Researcher: The target is a DUF6966 domain-containing protein from Burkholderiales: MKSTELILQQLITLLEKSEETNWSVSLRSLMLALNQCANDSERNYVRSQLKRIFGGMGSFSDLVLYKNARVLVVENNQLETLRRALYESLK

The starting nanobody, numbered sequentially along its chain, is: QWQLVESGGGLVQAGGSLRLSCTASGFTVSLPTTGWYRQTAGNEREWVAFIFPGNLKYYADSVKGRFTISRDNAKNTVYLQMNSLKPEDTAVYYCAAFFLDSFHMSWGQGTPVTVSS

A model of the two together, with the target as the first chain:
Amino acid sequence: MKSTELILQQLITLLEKSEETNWSVSLRSLMLALNQCANDSERNYVRSQLKRIFGGMGSFSDLVLYKNARVLVVENNQLETLRRALYESLK
Amino acid sequence: QWQLVESGGGLVQAGGSLRLSCTASGFTVSLPTTGWYRQTAGNEREWVAFIFPGNLKYYADSVKGRFTISRDNAKNTVYLQMNSLKPEDTAVYYCAAFFLDSFHMSWGQGTPVTVSS
């Protein structure tokens, strides 16, 4: 499994624990698509689509994790680390 | 307002075929990544297929070779052609549009598919 997919799996696990269903479902689907790419050209295209999640206001970059109306401090520190790693893996 | 409307579900015998349709309103269906998901009672939604704006298509291993996703831009509609249906394909099928750069996910209401043996 390539490094982007490993980072995505950790993100997906974190998001599922934090009940961010829309993001976890979407990222899992994109991770599975990356695993099916037949060549570098397809992989680069799918990676470029995935990089779009770091787009403007309200994007994945702005996501904050909550549970029971409380900010999940440890989980948000983990999210920040994984988000940066994912972005770097997609450049 | 953005909407997705699924249709084409129903009851079919194992080995049969169905075509599901997902018509978008309020946006052009080719702009987001569009896909199909399915859900059985008590389980999470399972990815079935994606079609990207660039027309690349990917499928879950469980449906590869049997299902085909396609897009008709003139009708603003995405299709899922389901062939060689099995009882394990029984689920509610949801169309979804994922706008990656604006954190916007639009879901349809679902169309039930029952495959009897």

Modeller: None of these binders has been made or tested; their structures and binding effects are all predictions.

Researcher: What verdict would you give L56V, in the binder's CDR2?

Modeller: Unfavourable; predicted binding goes down. Leucine rests against target E42 and Y45, while the shorter valine reaches only Y45. Among other shifts, binder Y58 loses its hydrogen bond to target E42. Leucine's reach probably matters, and the starting design remains the parent sequence.

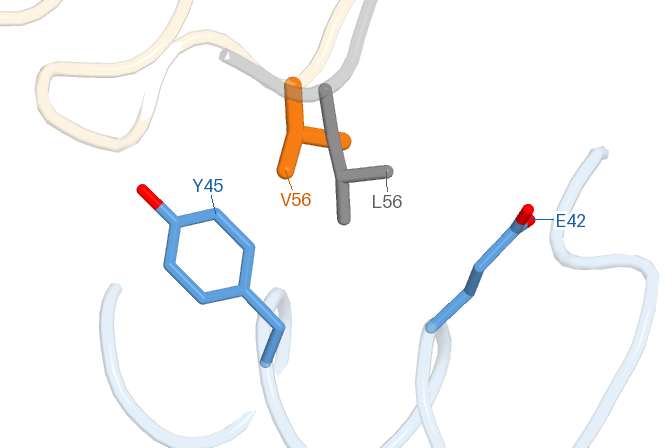
L56V beside target E42 and Y45, with the old side chain gray, the new one orange and target residues blue. In every panel, a dashed line is a polar contact in that particular model; the discussion ignores those that don't recur across predictions.

Researcher: Does the nanobody bind better with G54N, in the same loop?

Modeller: Yes, it is predicted to bind better. The backbone hydrogen bond to target Y45 persists, and asparagine adds packing against that tyrosine, which likely explains the gain. G54N enters the parent sequence.

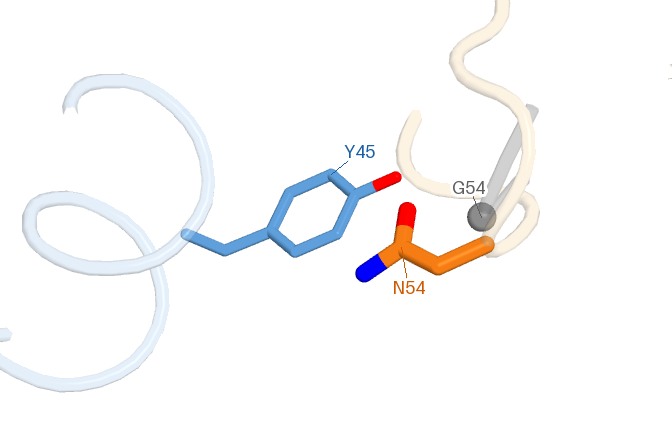
G54N beside target Y45.

Researcher: Does Y58F, also in CDR2, give the target a stronger partner than the parent sequence?

Modeller: No, an equivalent one in the predictions. Removing the hydroxyl costs the hydrogen bond to target E42, but the ring still lies against target A33, Q36, C37 and V46. The ring seems to be the useful part. Y58 stays.

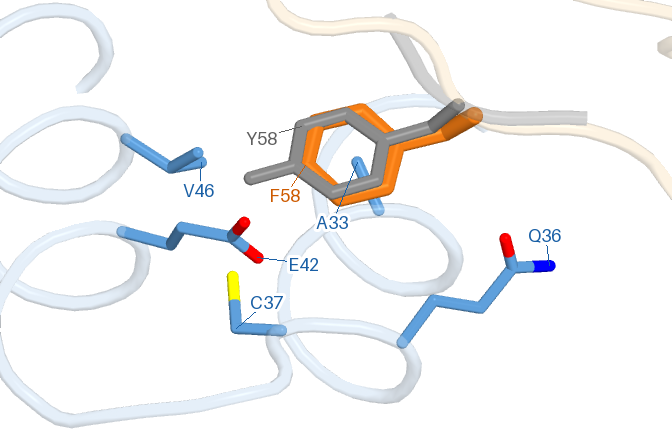
Y58F among target A33, Q36, C37, E42 and V46.

Researcher: Can the N54L variant out-bind the parent sequence?

Modeller: No, it is predicted to fall short. Leucine keeps both the backbone hydrogen bond and the packing with target Y45, so the contacts don't explain the drop. N54 is retained.

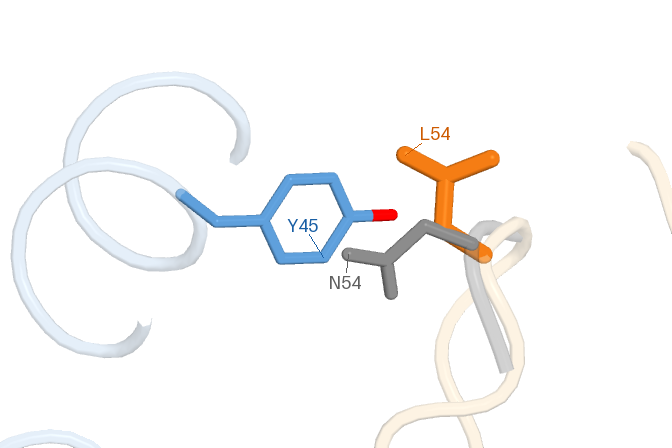
N54L beside target Y45.

Researcher: If we swap in N54D+F98W, spanning CDR2 and CDR3, does the binder hold on any differently?

Modeller: Yes, its predicted hold is far weaker, and the pair is discarded. In the parent sequence, N54 meets target Y45 and F98 meets target S26 and L30; the variant cannot be placed reliably on the target. The new charge or the larger ring could be responsible, but this round cannot separate them.

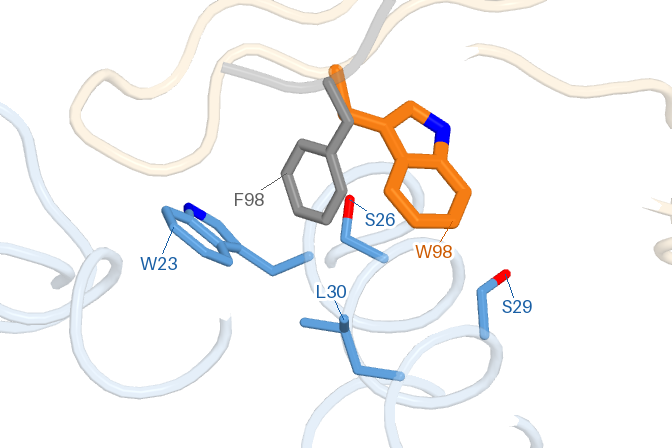
F98W with target W23, S26, S29 and L30.

Researcher: What is your verdict on F52V, in CDR2?

Modeller: Very unfavourable; predicted binding falls sharply. F52 sits among target L30, Y45, V46 and Q49, and with valine no dependable bound arrangement emerges. A small branched side chain probably cannot fill this largely hydrophobic patch.

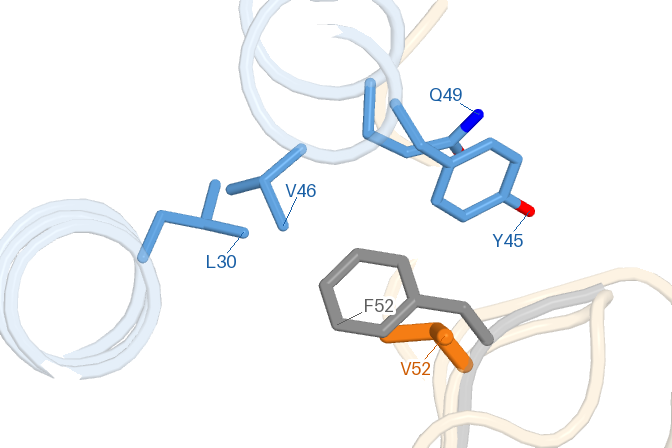
F52V with target L30, Y45, V46 and Q49.

Researcher: Does it bind better with F52W?

Modeller: No, the prediction is worse. Tryptophan touches the same target residues as phenylalanine, and binder L100 even gains contact with target L30. With both a smaller and a larger side chain doing worse, the site appears to suit phenylalanine's size and shape. F52 stays.

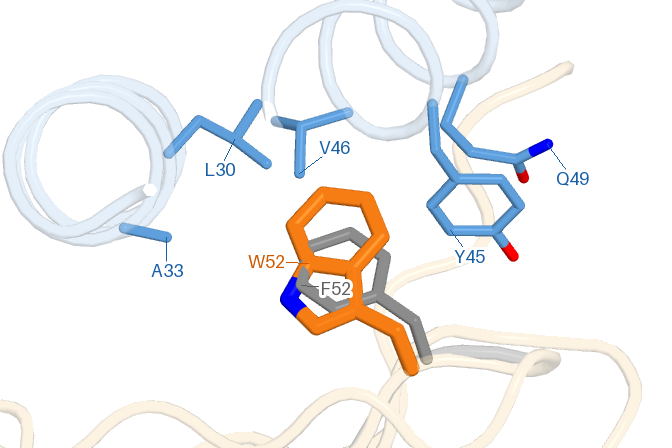
F52W among target L30, A33, Y45, V46 and Q49.

Researcher: Would F103G+M105V, in CDR3, give the target a stronger partner?

Modeller: Yes, a stronger one, as modelled. Glycine gives up phenylalanine's packing on target W23, while valine settles against target N22, which methionine only grazed. Binder F98 gains target V25 and binder L100 gains target L30, though binder Y37, W47 and Y58 lose some packing. Smaller side chains may let the loop seat differently, but neither replacement can take the credit alone. Both join the parent sequence.

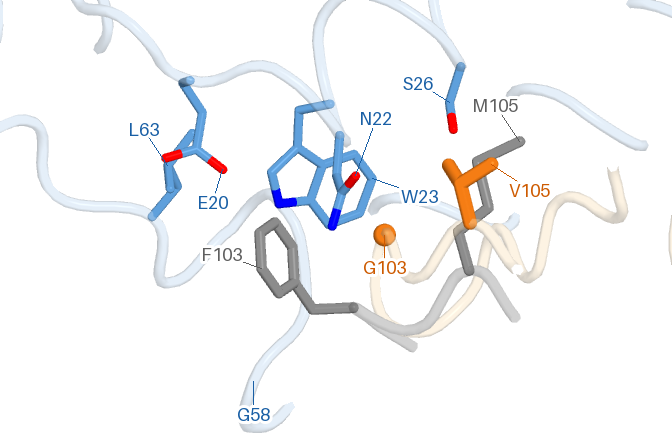
F103G+M105V with target E20, N22, W23, S26, G58 and L63.

Researcher: Can G103M+V105R out-bind that parent sequence?

Modeller: No, its computed binding falls short. Methionine lies against target W23 and G58, with a hydrogen bond between its backbone and that of G58. Arginine trades target N22 for packing on W23 and a hydrogen bond to S26. The added bulk or charge may cost more than these contacts return, and neither replacement is kept.

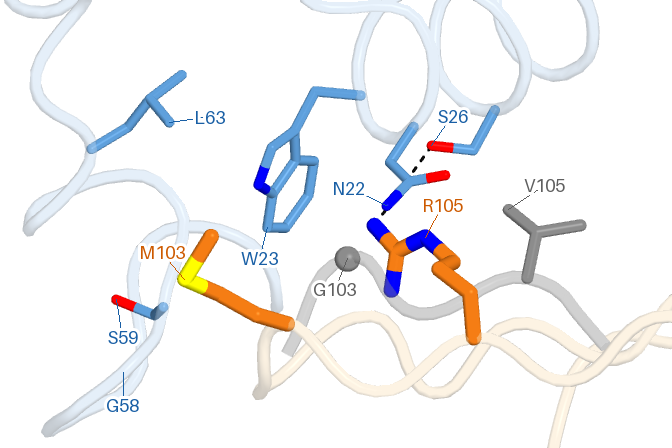
G103M+V105R with target N22, W23, S26, G58, S59 and L63.

Researcher: With G103N alone, does the binder hold on any differently?

Modeller: Yes, it is expected to hold less well. Glycine only brushes target N22 and W23, whereas asparagine packs against W23 and hydrogen bonds to it. Those contacts don't account for the loss; perhaps the loop needs a backbone shape that glycine adopts more easily. G103 stays.

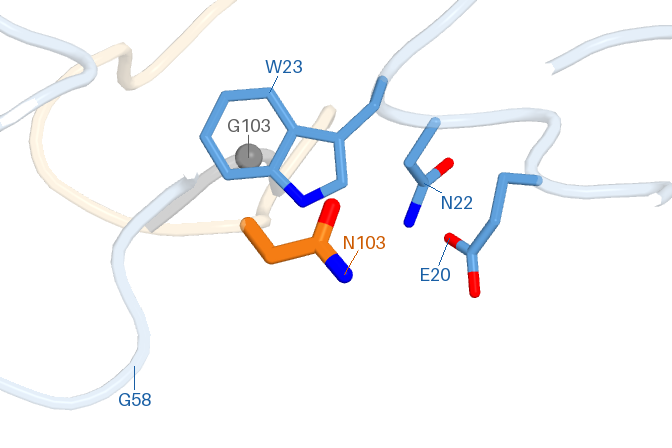
G103N with target E20, N22, W23 and G58.

Researcher: Back in CDR2, how would you judge Y58H?

Modeller: Unfavourable; modelled binding goes down, so it is dropped. Histidine still meets target A33, Q36 and C37, but hydrogen bonds to Q36 instead of E42, and binder L56 loses contact with target Y45. A smaller, more polar ring may cover this patch less well.

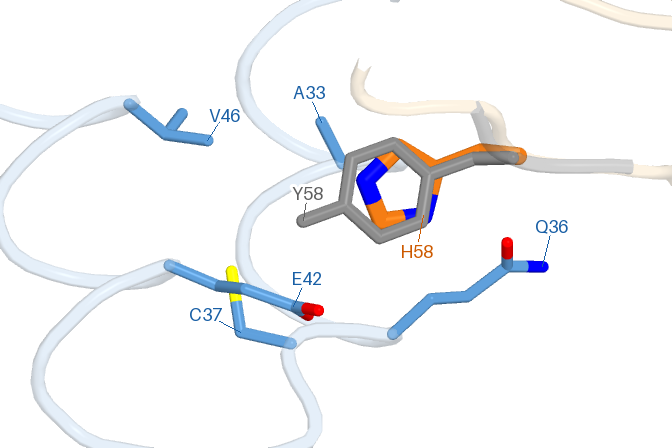
Y58H among target A33, Q36, C37, E42 and V46.

Researcher: Does the current parent sequence bind better with Y58F?

Modeller: No, about the same by prediction. Phenylalanine loses the hydrogen bond to target E42 and adds contact with target V46, while binder L56 slips off target Y45. The hydroxyl again looks dispensable, but the parent sequence is unchanged.

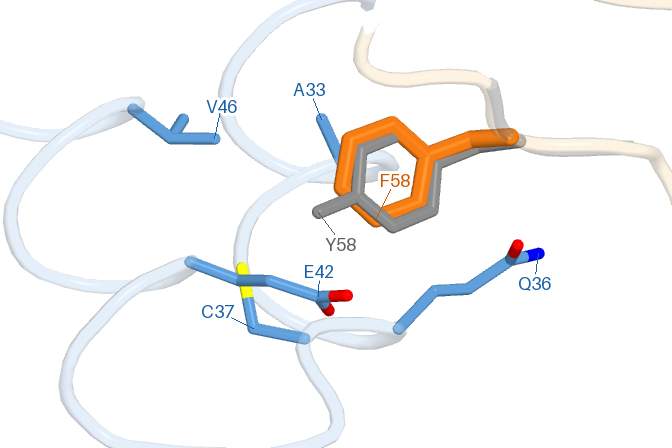
Y58F with target A33, Q36, C37, E42 and V46.

Researcher: Does Y59H, next along the binder, make a stronger partner?

Modeller: No, an equivalent one is predicted, and Y59 stays. Either residue hydrogen bonds to target Q36 through its backbone, which probably explains why exchanging the side chain matters little.

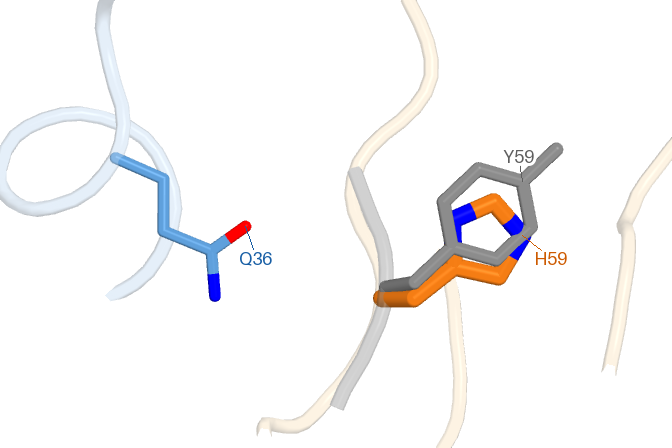
Y59H beside target Q36.

Researcher: Can F98H+V105D, in CDR3, out-bind the parent sequence?

Modeller: No, it falls short in the predictions. Histidine exchanges phenylalanine's packing on target V25 and S26 for a hydrogen bond to S26. Aspartate only skims target N22 and S26, where valine rested against N22. Lost nonpolar packing is a plausible cause, though the blame cannot be divided. Neither is carried forward.

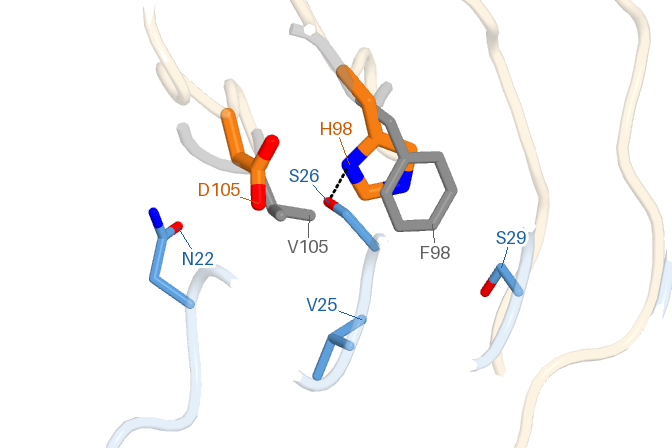
F98H+V105D with target N22, V25, S26 and S29.

Researcher: If we swap in F50S, in CDR2, does the hold change?

Modeller: Yes, the binder is predicted to hold on better. Phenylalanine presses on target S29, which serine hardly reaches. Binder F98 now packs against that residue, and framework Y37 of the binder loses its hydrogen bond to it. Removing one ring may make room for another to fit. F50S joins the parent sequence.

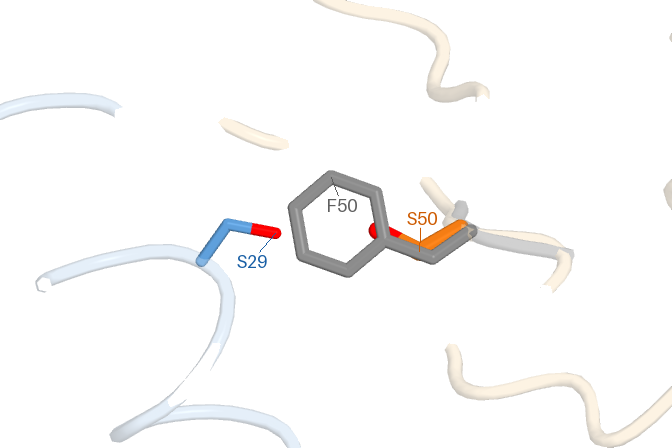
F50S beside target S29.

Researcher: What verdict would you give S50F+S102N?

Modeller: Unfavourable; computed binding goes down. Binder F50 and Y37 regain their contacts with target S29, and binder F98 loses its own. In CDR3, position 102 only grazes target W23 and G58 with either side chain. Undoing the previous round is the likely cause, although S102N is not assessed alone. Both serines stay.

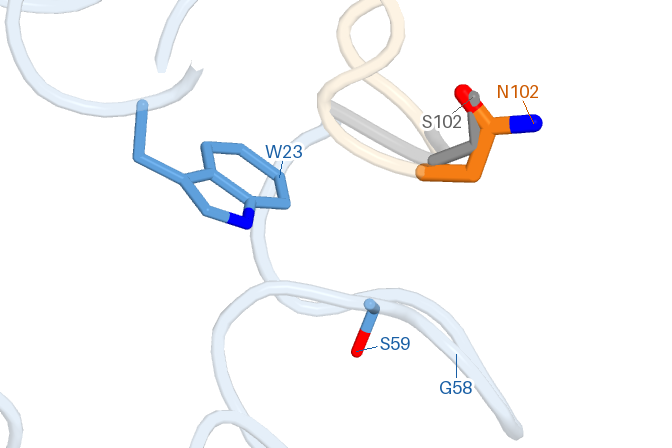
S102N with target W23, G58 and S59.

Researcher: With S50 in place, does the nanobody bind better with Y58F?

Modeller: No, predicted binding is about the same, so tyrosine remains. The ring keeps target A33, Q36 and C37 and picks up V46, while the hydrogen bond to E42 disappears. That bond appears to offer little net benefit.

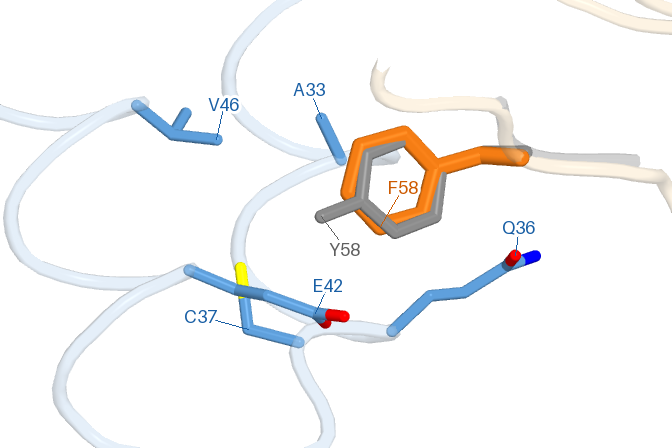
Y58F beside target A33, Q36, C37, E42 and V46.

Researcher: Does F99N, in CDR3, give the target a stronger partner?

Modeller: No, an equivalent one, as computed. Neither residue makes lasting contact with the target, which fits the lack of effect. F99 stays.

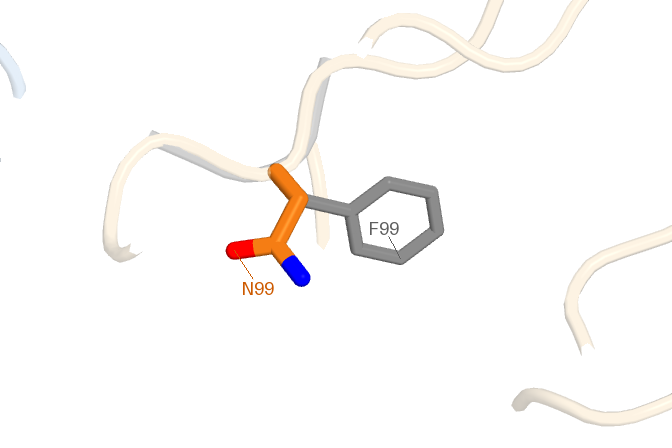
F99N, with no target residue near enough to be drawn.

Researcher: Which design comes out best overall?

Modeller: The one carrying F50S+G54N+F103G+M105V. It is predicted to bind far better than the start, with a confidently modelled interface. Its sequence is: QWQLVESGGGLVQAGGSLRLSCTASGFTVSLPTTGWYRQTAGNEREWVASIFPNNLKYYADSVKGRFTISRDNAKNTVYLQMNSLKPEDTAVYYCAAFFLDSGHVSWGQGTPVTVSS

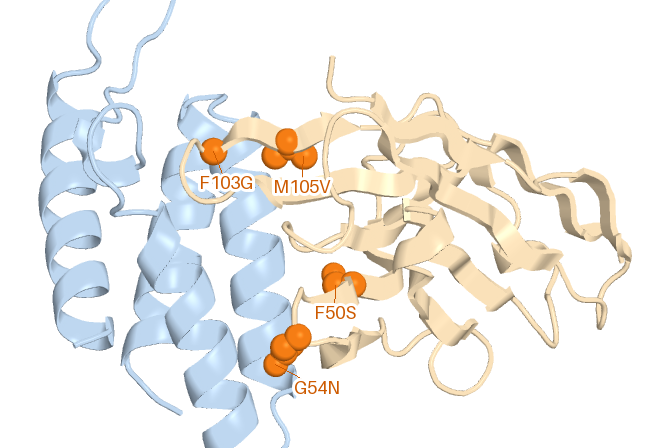
The whole final complex, with the target pale blue, the binder pale orange and side chains that differ from the start as orange spheres.

Researcher: What does this target want from a binder?

Modeller: The predictions favour well-fitted packing against its helices. In CDR2, that means phenylalanine at 52 against target L30, A33, Y45 and Q49, asparagine at 54 against target Y45, and leucine at 56 reaching target E42 and Y45. Position 58 takes tyrosine or phenylalanine over target A33, Q36 and C37, while 59 bonds to Q36 through its backbone.

In CDR3, the favoured design places F98 on target V25, S26 and S29, and V105 on target N22, though the evidence for both comes from paired replacements. Binder L100 meets target L30, Q49 and I53, binder D101 forms a salt bridge with target R52, and framework W47 rests on target L32; their importance is inferred from contacts alone.

The predictions also favour small residues beside this packing: serine at binder position 50 and glycine at 103. They argue against valine or tryptophan at 52, leucine at 54, valine at 56, histidine at 58, and making 98 and 105 polar together. An added hydrogen bond or contact does not by itself mean better predicted binding.